The starting design is a 63-residue, three-helix minibinder that lies against a mostly helical patch of its target, a YCII-related domain-containing protein.

Target: MFILSLTYKKSNDEADRHMESHLAWVKQGYDGGMFLASGRKVPRTGGMILAKGERSAIEAYVAADPFALHGVADYEIIEVAITTALPQLEDLKG

Starting design: SARANALRVLDIAAKEPDPIEAFEYIARQIKKAMGESKEGSVDYKLAKEIYDLAQQKVKELSQ

Structure prediction before any mutation:
Amino acid sequence: MFILSLTYKKSNDEADRHMESHLAWVKQGYDGGMFLASGRKVPRTGGMILAKGERSAIEAYVAADPFALHGVADYEIIEVAITTALPQLEDLKG
Amino acid sequence: SARANALRVLDIAAKEPDPIEAFEYIARQIKKAMGESKEGSVDYKLAKEIYDLAQQKVKELSQ
Repeated sequence: MFILSLTYKKSNDEADRHMESHLAWVKQGYDGGMFLASGRKVPRTGGMILAKGERSAIEAYVAADPFALHGVADYEIIEVAITTALPQLEDLKG
Repeated sequence: SARANALRVLDIAAKEPDPIEAFEYIARQIKKAMGESKEGSVDYKLAKEIYDLAQQKVKELSQ
């Protein structure tokens, strides 16, 4: 499992200029079966995405995020081996 | 598939206003990831394929 933690490097207004293309990229991540959940940080300093796949595929996909391409945000890519989960979430383990 | 997701990356980069710069950026990020992987691993082989394809696109668009 991967936690993709993005942090804004530019203003919220600058991020909003790229938001449509970023959200299209997010949708493609879900359609491709890579993304499981995502949301904004509280307070709004960036976002978070839960993803699955091979590390190189995750890193390549993150590099194609319009926020990364245009220097709007920096990503931290954290690989996690989930060891404990609710019964209905057993598929996250690994 | 992991390969199918990698090919998606190339399609996204091709649609950027500056596709050459997008492919170059992606190649730089992937080269860094390759340096952290064992040569011969599944992860290294996937990264090398994405890197090679991105570099090929830079050459094609630069002609």

All structures and outcomes here are computed, with a model's score of the interface standing in for measurement.

Binder V9, I12, Y25, I26 and I30 cover a largely nonpolar surface around target A60, Y61, A63, A64 and L69. On either side, binder E16 hydrogen-bonds to target H70 and binder D43 to target S56. Each round makes substitutions in the parent, the best binder so far.

Round 1. What does E16K+I50V do?

Result: The modelled interaction gets weaker. In the parent, E16 meets target L69 and H70, and I50 touches target A60. The variant cannot be placed reliably, and either the charge reversal or the shorter side chain could be responsible.

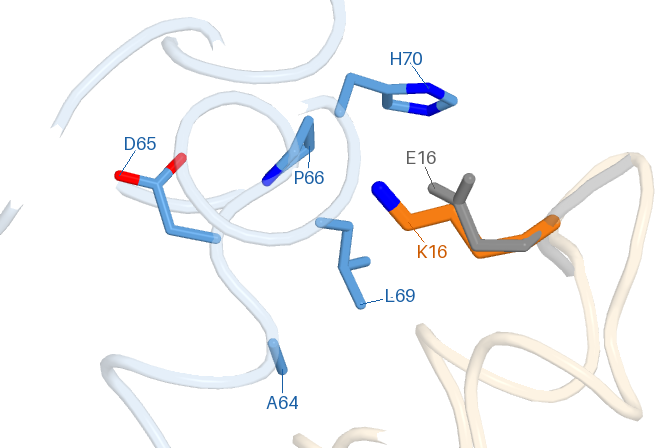
E16K overlaid on the parent's pose, with the old side chain gray, the new one orange and target residues, including L69 and H70, blue. Each close-up shows one of several predicted models, with close polar atoms joined by dashes; a bond that most other predictions lack is treated as absent in the text.

Round 2. How does I26V fare?

Result: It is inferior by the score. Binder I26 rests on target A63 and A64. The variant's pose is uncertain, but valine, one carbon smaller, may fill that space less well.

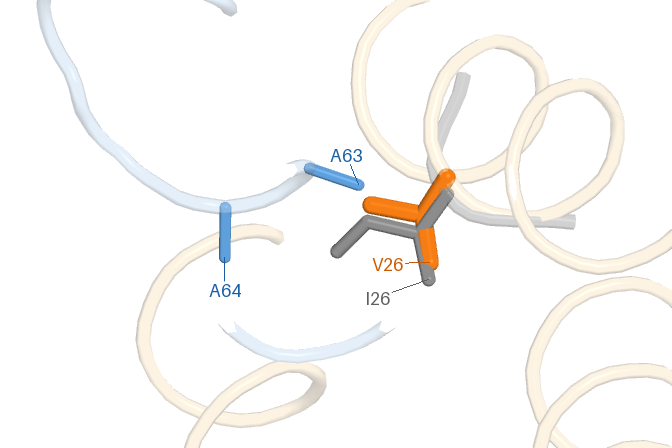
I26V beside target A63 and A64.

Round 3. What follows from Y25M+Q56K?

Result: The pair is predicted to be damaging. Binder Y25 covers target A63, A68 and L69, while binder Q56 has no lasting contact. Losing the ring is the likelier cause, though no dependable pose shows it.

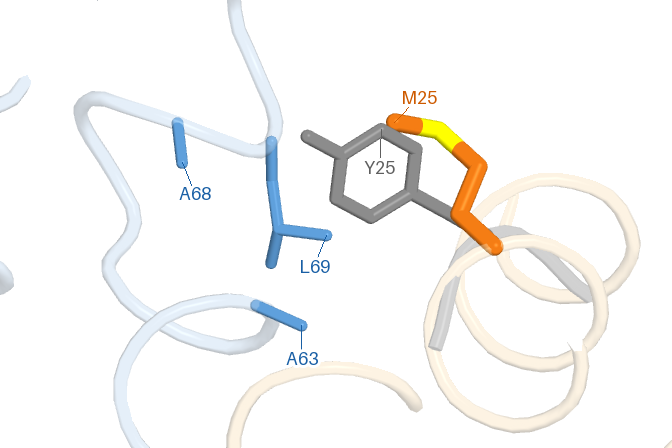
Y25M beside target A63, A68 and L69.

Round 4. What is the effect of I30F?

Result: Binding is less likely, by the model. Binder I30 sits against target A60, where a rigid ring may be hard to accommodate. The new contacts are unresolved.

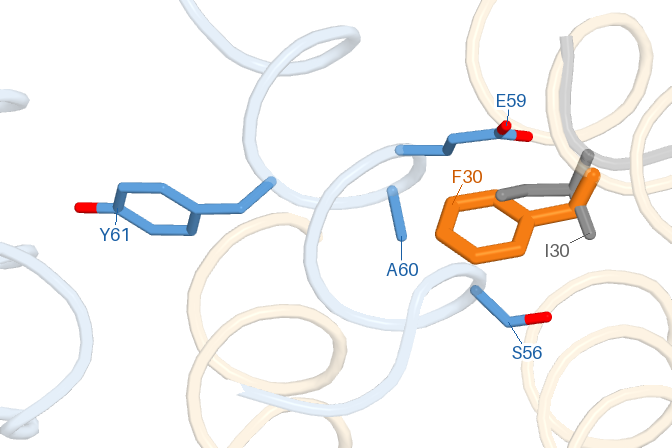
I30F overlaid on the parent's pose near target E59 and A60.

Round 5. How does R8K+Y25M compare with the parent?

Result: It is inferior by the score, with no reliable pose. Binder R8 only grazes the target. Both variants containing Y25M fall behind, which suggests that the ring matters, although neither isolates it.

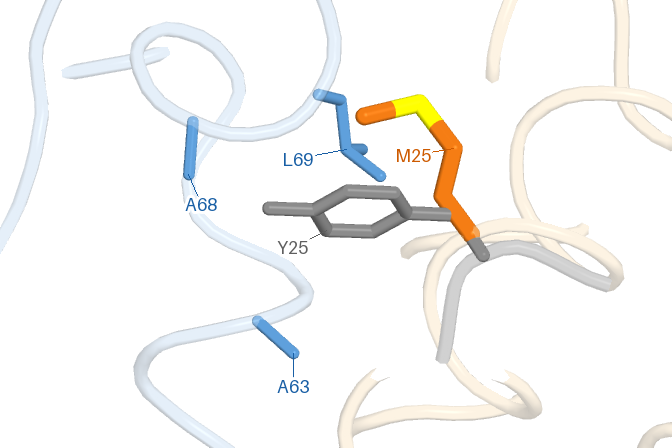
Y25M with target A63, A68 and L69.

Round 6. What happens with A2D?

Result: It is predicted to be advantageous and is carried forward. Alanine touched only target E54; aspartate also reaches target G53 and A57 and hydrogen-bonds to the E54 backbone. That bond plausibly outweighs having two acids close together. Elsewhere, binder A6 gains target A57, while binder I12 and I50 lose target Q28 and A60, respectively.

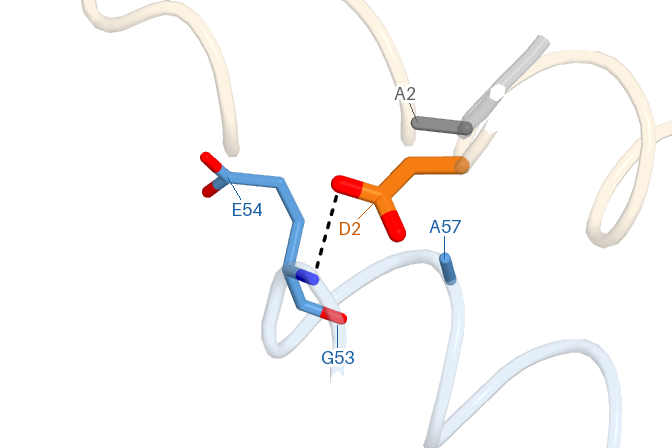
A2D beside target G53, E54 and A57.

Round 7. What does N5L+Q29W do?

Result: The modelled interaction weakens. Binder W29 spreads over more surface than glutamine did and hydrogen-bonds to target E59, but L5 loses asparagine's bond to the target G32 backbone. Binder D2, I12 and I26 each lose a contact too, so the added bulk may disturb the fit.

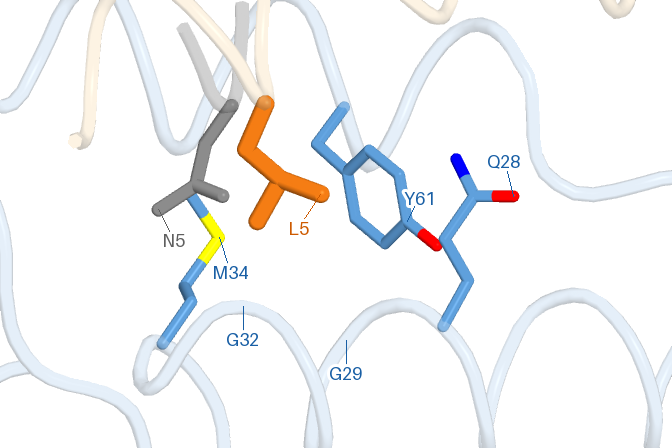
N5L near target G32, M34 and Y61.

Round 8. How does I26F+A47T fare?

Result: It is far inferior by the score. Binder I26 lies on target A63 and A64, and A47 just brushes target S56. Enlarging either could crowd the interface, but the model offers no trustworthy arrangement to check.

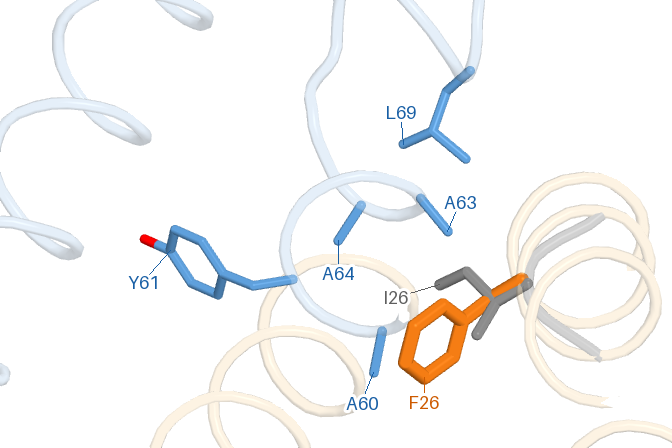
I26F overlaid on the parent's pose near target A63 and A64.

Round 9. What follows from D43R?

Result: The modelled interaction gets much stronger, and this variant becomes the parent. Aspartate hydrogen-bonded to target R55 and S56 but sat near the acidic target E54. Arginine keeps the bond from its own backbone to S56 and forms a salt bridge with target E59. A positive charge probably suits this acidic edge, despite target R55 nearby.

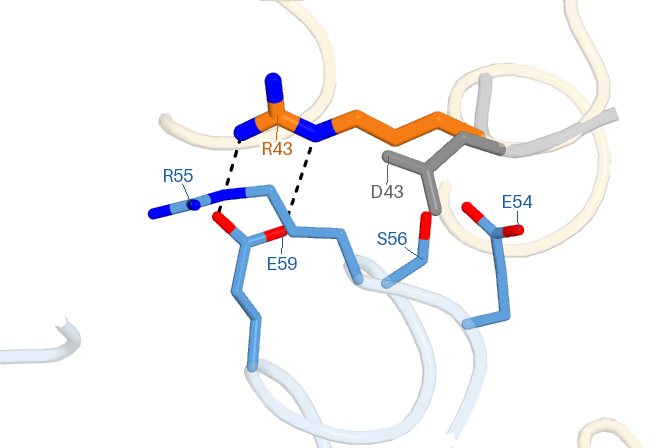
D43R among target E54, R55, S56 and E59.

Round 10. What is the effect of A22M?

Result: The design is much less likely to bind, by the model. Binder A22 lies at the fringe of target L69. Methionine may lack room there, though its position cannot be established.

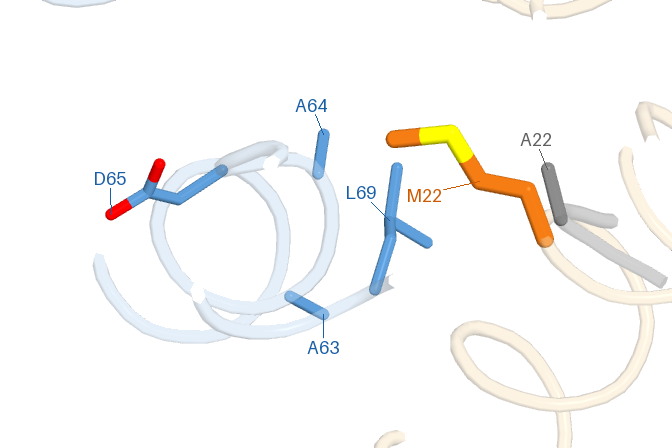
A22M overlaid on the parent's pose near target A64 and L69.

Round 11. What happens with D2R+A22Y?

Result: The pair is predicted to be very damaging, and no settled pose emerges. Arginine may forfeit D2's bond to the target E54 backbone, while tyrosine again enlarges binder position 22. Their shares cannot be separated.

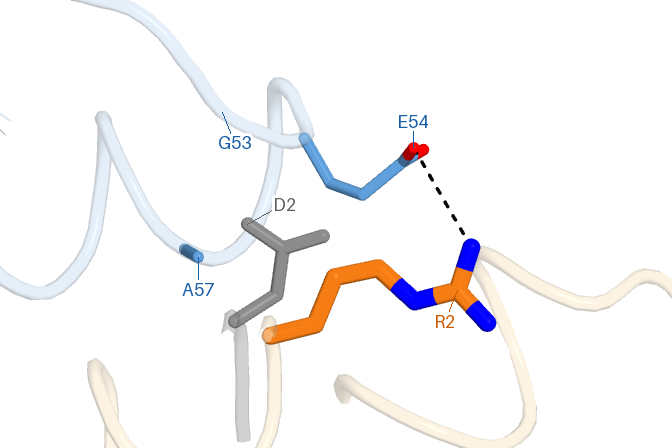
D2R beside target G53, E54 and A57.

Round 12. How does Y25F compare?

Result: It is predicted to be tolerated, with about the same score, so the parent keeps Y25. Phenylalanine covers the same target A63, A68 and L69, suggesting that the hydroxyl contributes little.

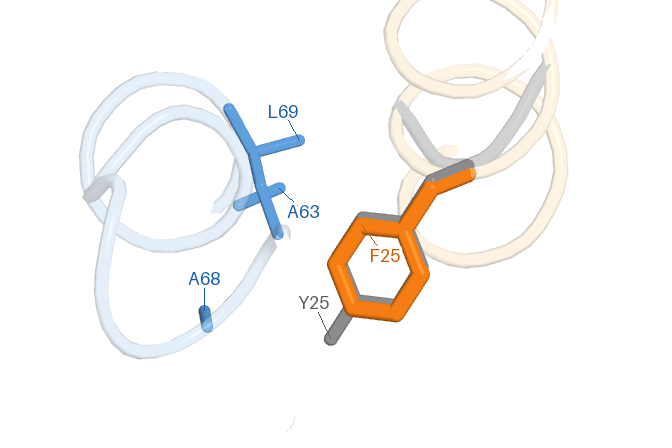
Y25F against target A63, A68 and L69.

Round 13. What does N5Y do?

Result: The variant is inferior by the score. Like asparagine, tyrosine touches target G32 and M34 and bonds to the G32 backbone, and binder I50 regains target A60. These contacts do not explain the decline.

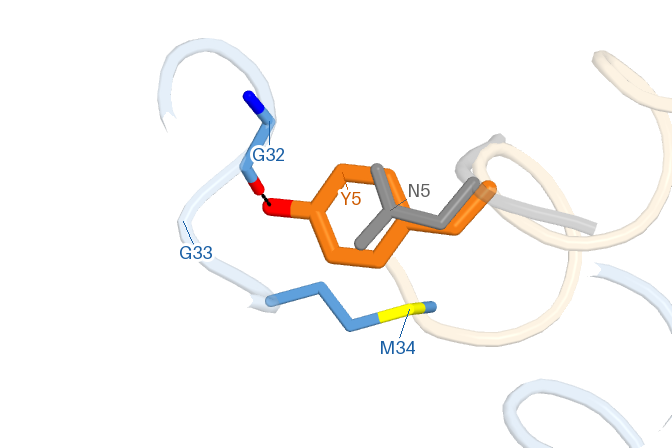
N5Y beside target G32, G33 and M34.

Round 14. How does V9I+E16N fare?

Result: The modelled interaction gets much weaker, leaving the pose in doubt. Binder V9 nestles among target A60, Y61 and A64, where isoleucine may be too large. The shorter N16 might also miss target H70.

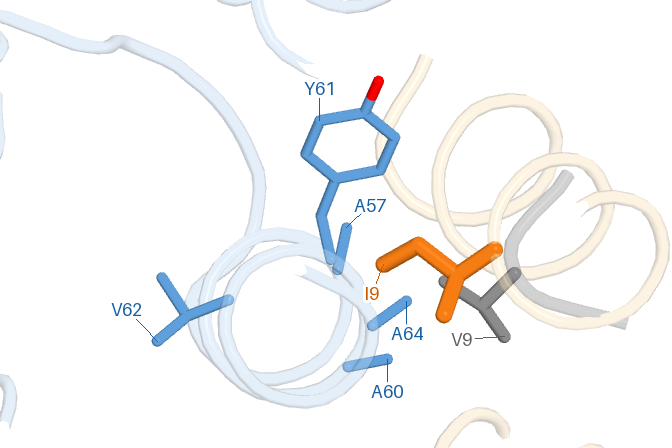
V9I overlaid on the parent's pose near target A60, Y61 and A64.

Round 15. What follows from V9G+I30M?

Result: The pair is far superior by the score, and both substitutions are kept. Glycine gives up most of valine's packing, while M30 touches target E59 and A60 as isoleucine did. Binder R8 gains target Y61, and binder I12 trades target A64 for target W25. Less bulk at 9 or a more flexible chain at 30 may let the helices settle differently, but neither is tested alone.

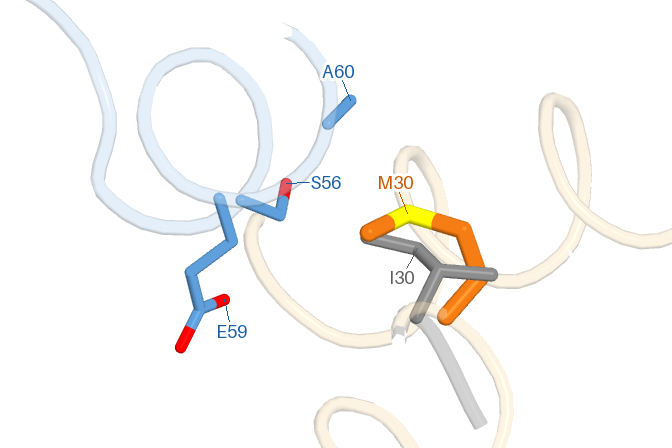
I30M beside target S56, E59 and A60.

Round 16. What is the effect of R8L+Y25W?

Result: Binding becomes less likely, by the model. Both positions keep their partners, and the new tryptophan adds a hydrogen bond to the target A63 backbone. However, binder I12 loses target Q28 and binder E21 loses target L69, which may outweigh that gain.

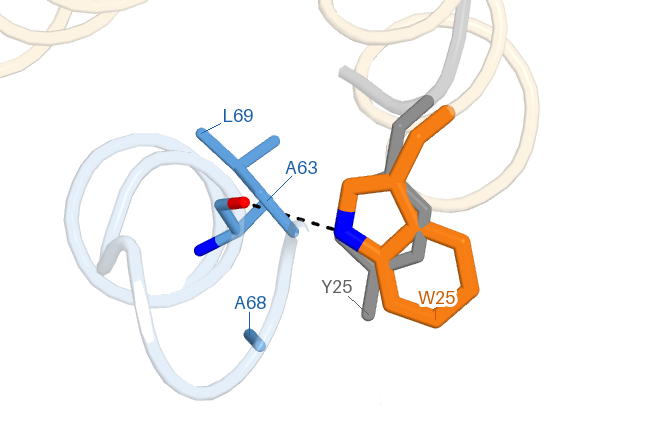
Y25W against target A63, A68 and L69.

Round 17. What happens with M30N+V42H?

Result: The pair is predicted to be severely damaging. Short, polar N30 hardly reaches target A60, which methionine covered, and H42 loses valine's contact with target E54. Binder R43 also loses its backbone bond to target S56. Looser packing at either position could account for this.

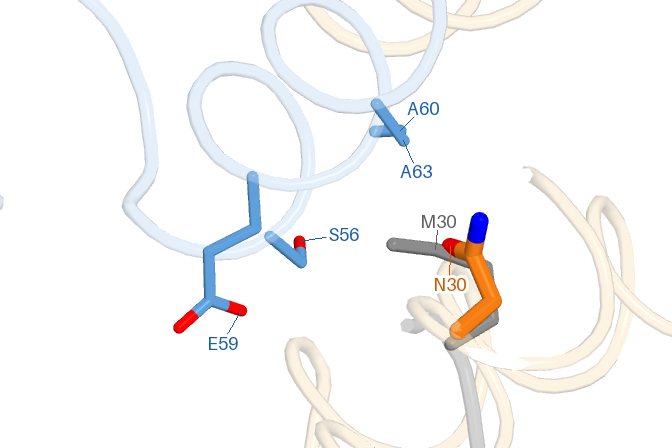
M30N near target E59, A60 and A63.

Round 18. How does A6M compare?

Result: It is inferior by the score. Methionine rests on target A57, which alanine only skimmed, but binder N5 loses its bond to target G32, and binder D2 and R43 each shed a contact. The longer chain may push its neighbors out of place.

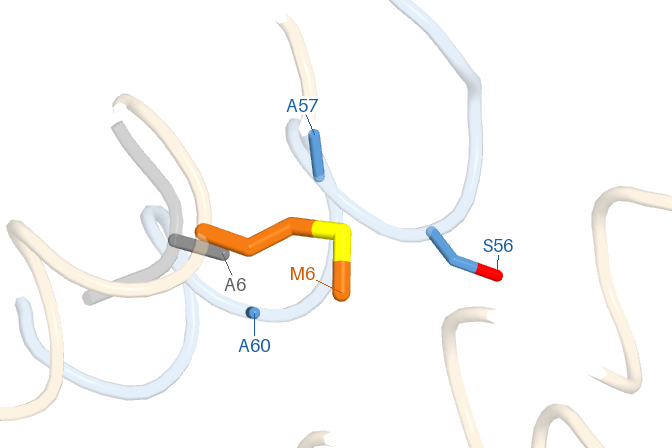
A6M near target S56, A57 and A60.

The best design of the series is A2D+V9G+I30M+D43R, far superior to the start by the score and with a confidently predicted interface.

Final design: SDRANALRGLDIAAKEPDPIEAFEYIARQMKKAMGESKEGSVRYKLAKEIYDLAQQKVKELSQ

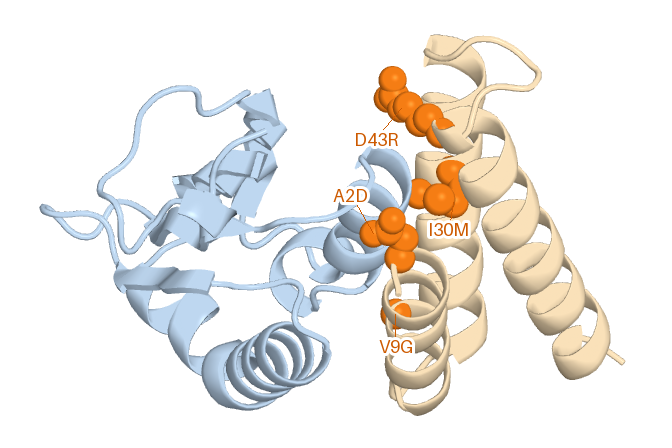
The final complex, with the target pale blue, the binder pale orange and side chains that differ from the start as orange spheres.

The predictions favor a close, largely nonpolar fit over the target's alanine-rich surface. In the binder, that means tyrosine or phenylalanine at 25 over target A63, A68 and L69, isoleucine at 26 on target A63 and A64, and methionine at 30 on target E59 and A60, paired with glycine at 9. Binder R8 and I12 extend the interface to target Q28 and Y61.

Around this center, they favor specific polar partners: binder D2 and N5 for the backbones of target E54 and G32, binder E16 for target H70, and especially binder R43 for target E59.

They disfavor larger side chains at binder positions 5, 6 and 22, valine at 26 and phenylalanine at 30. Paired substitutions also caution, less directly, against enlarging 9 or 26, removing the ring at 25, replacing E16 or putting a short polar residue at 30. Extra contacts at one position are not reliably favored when neighboring residues lose theirs.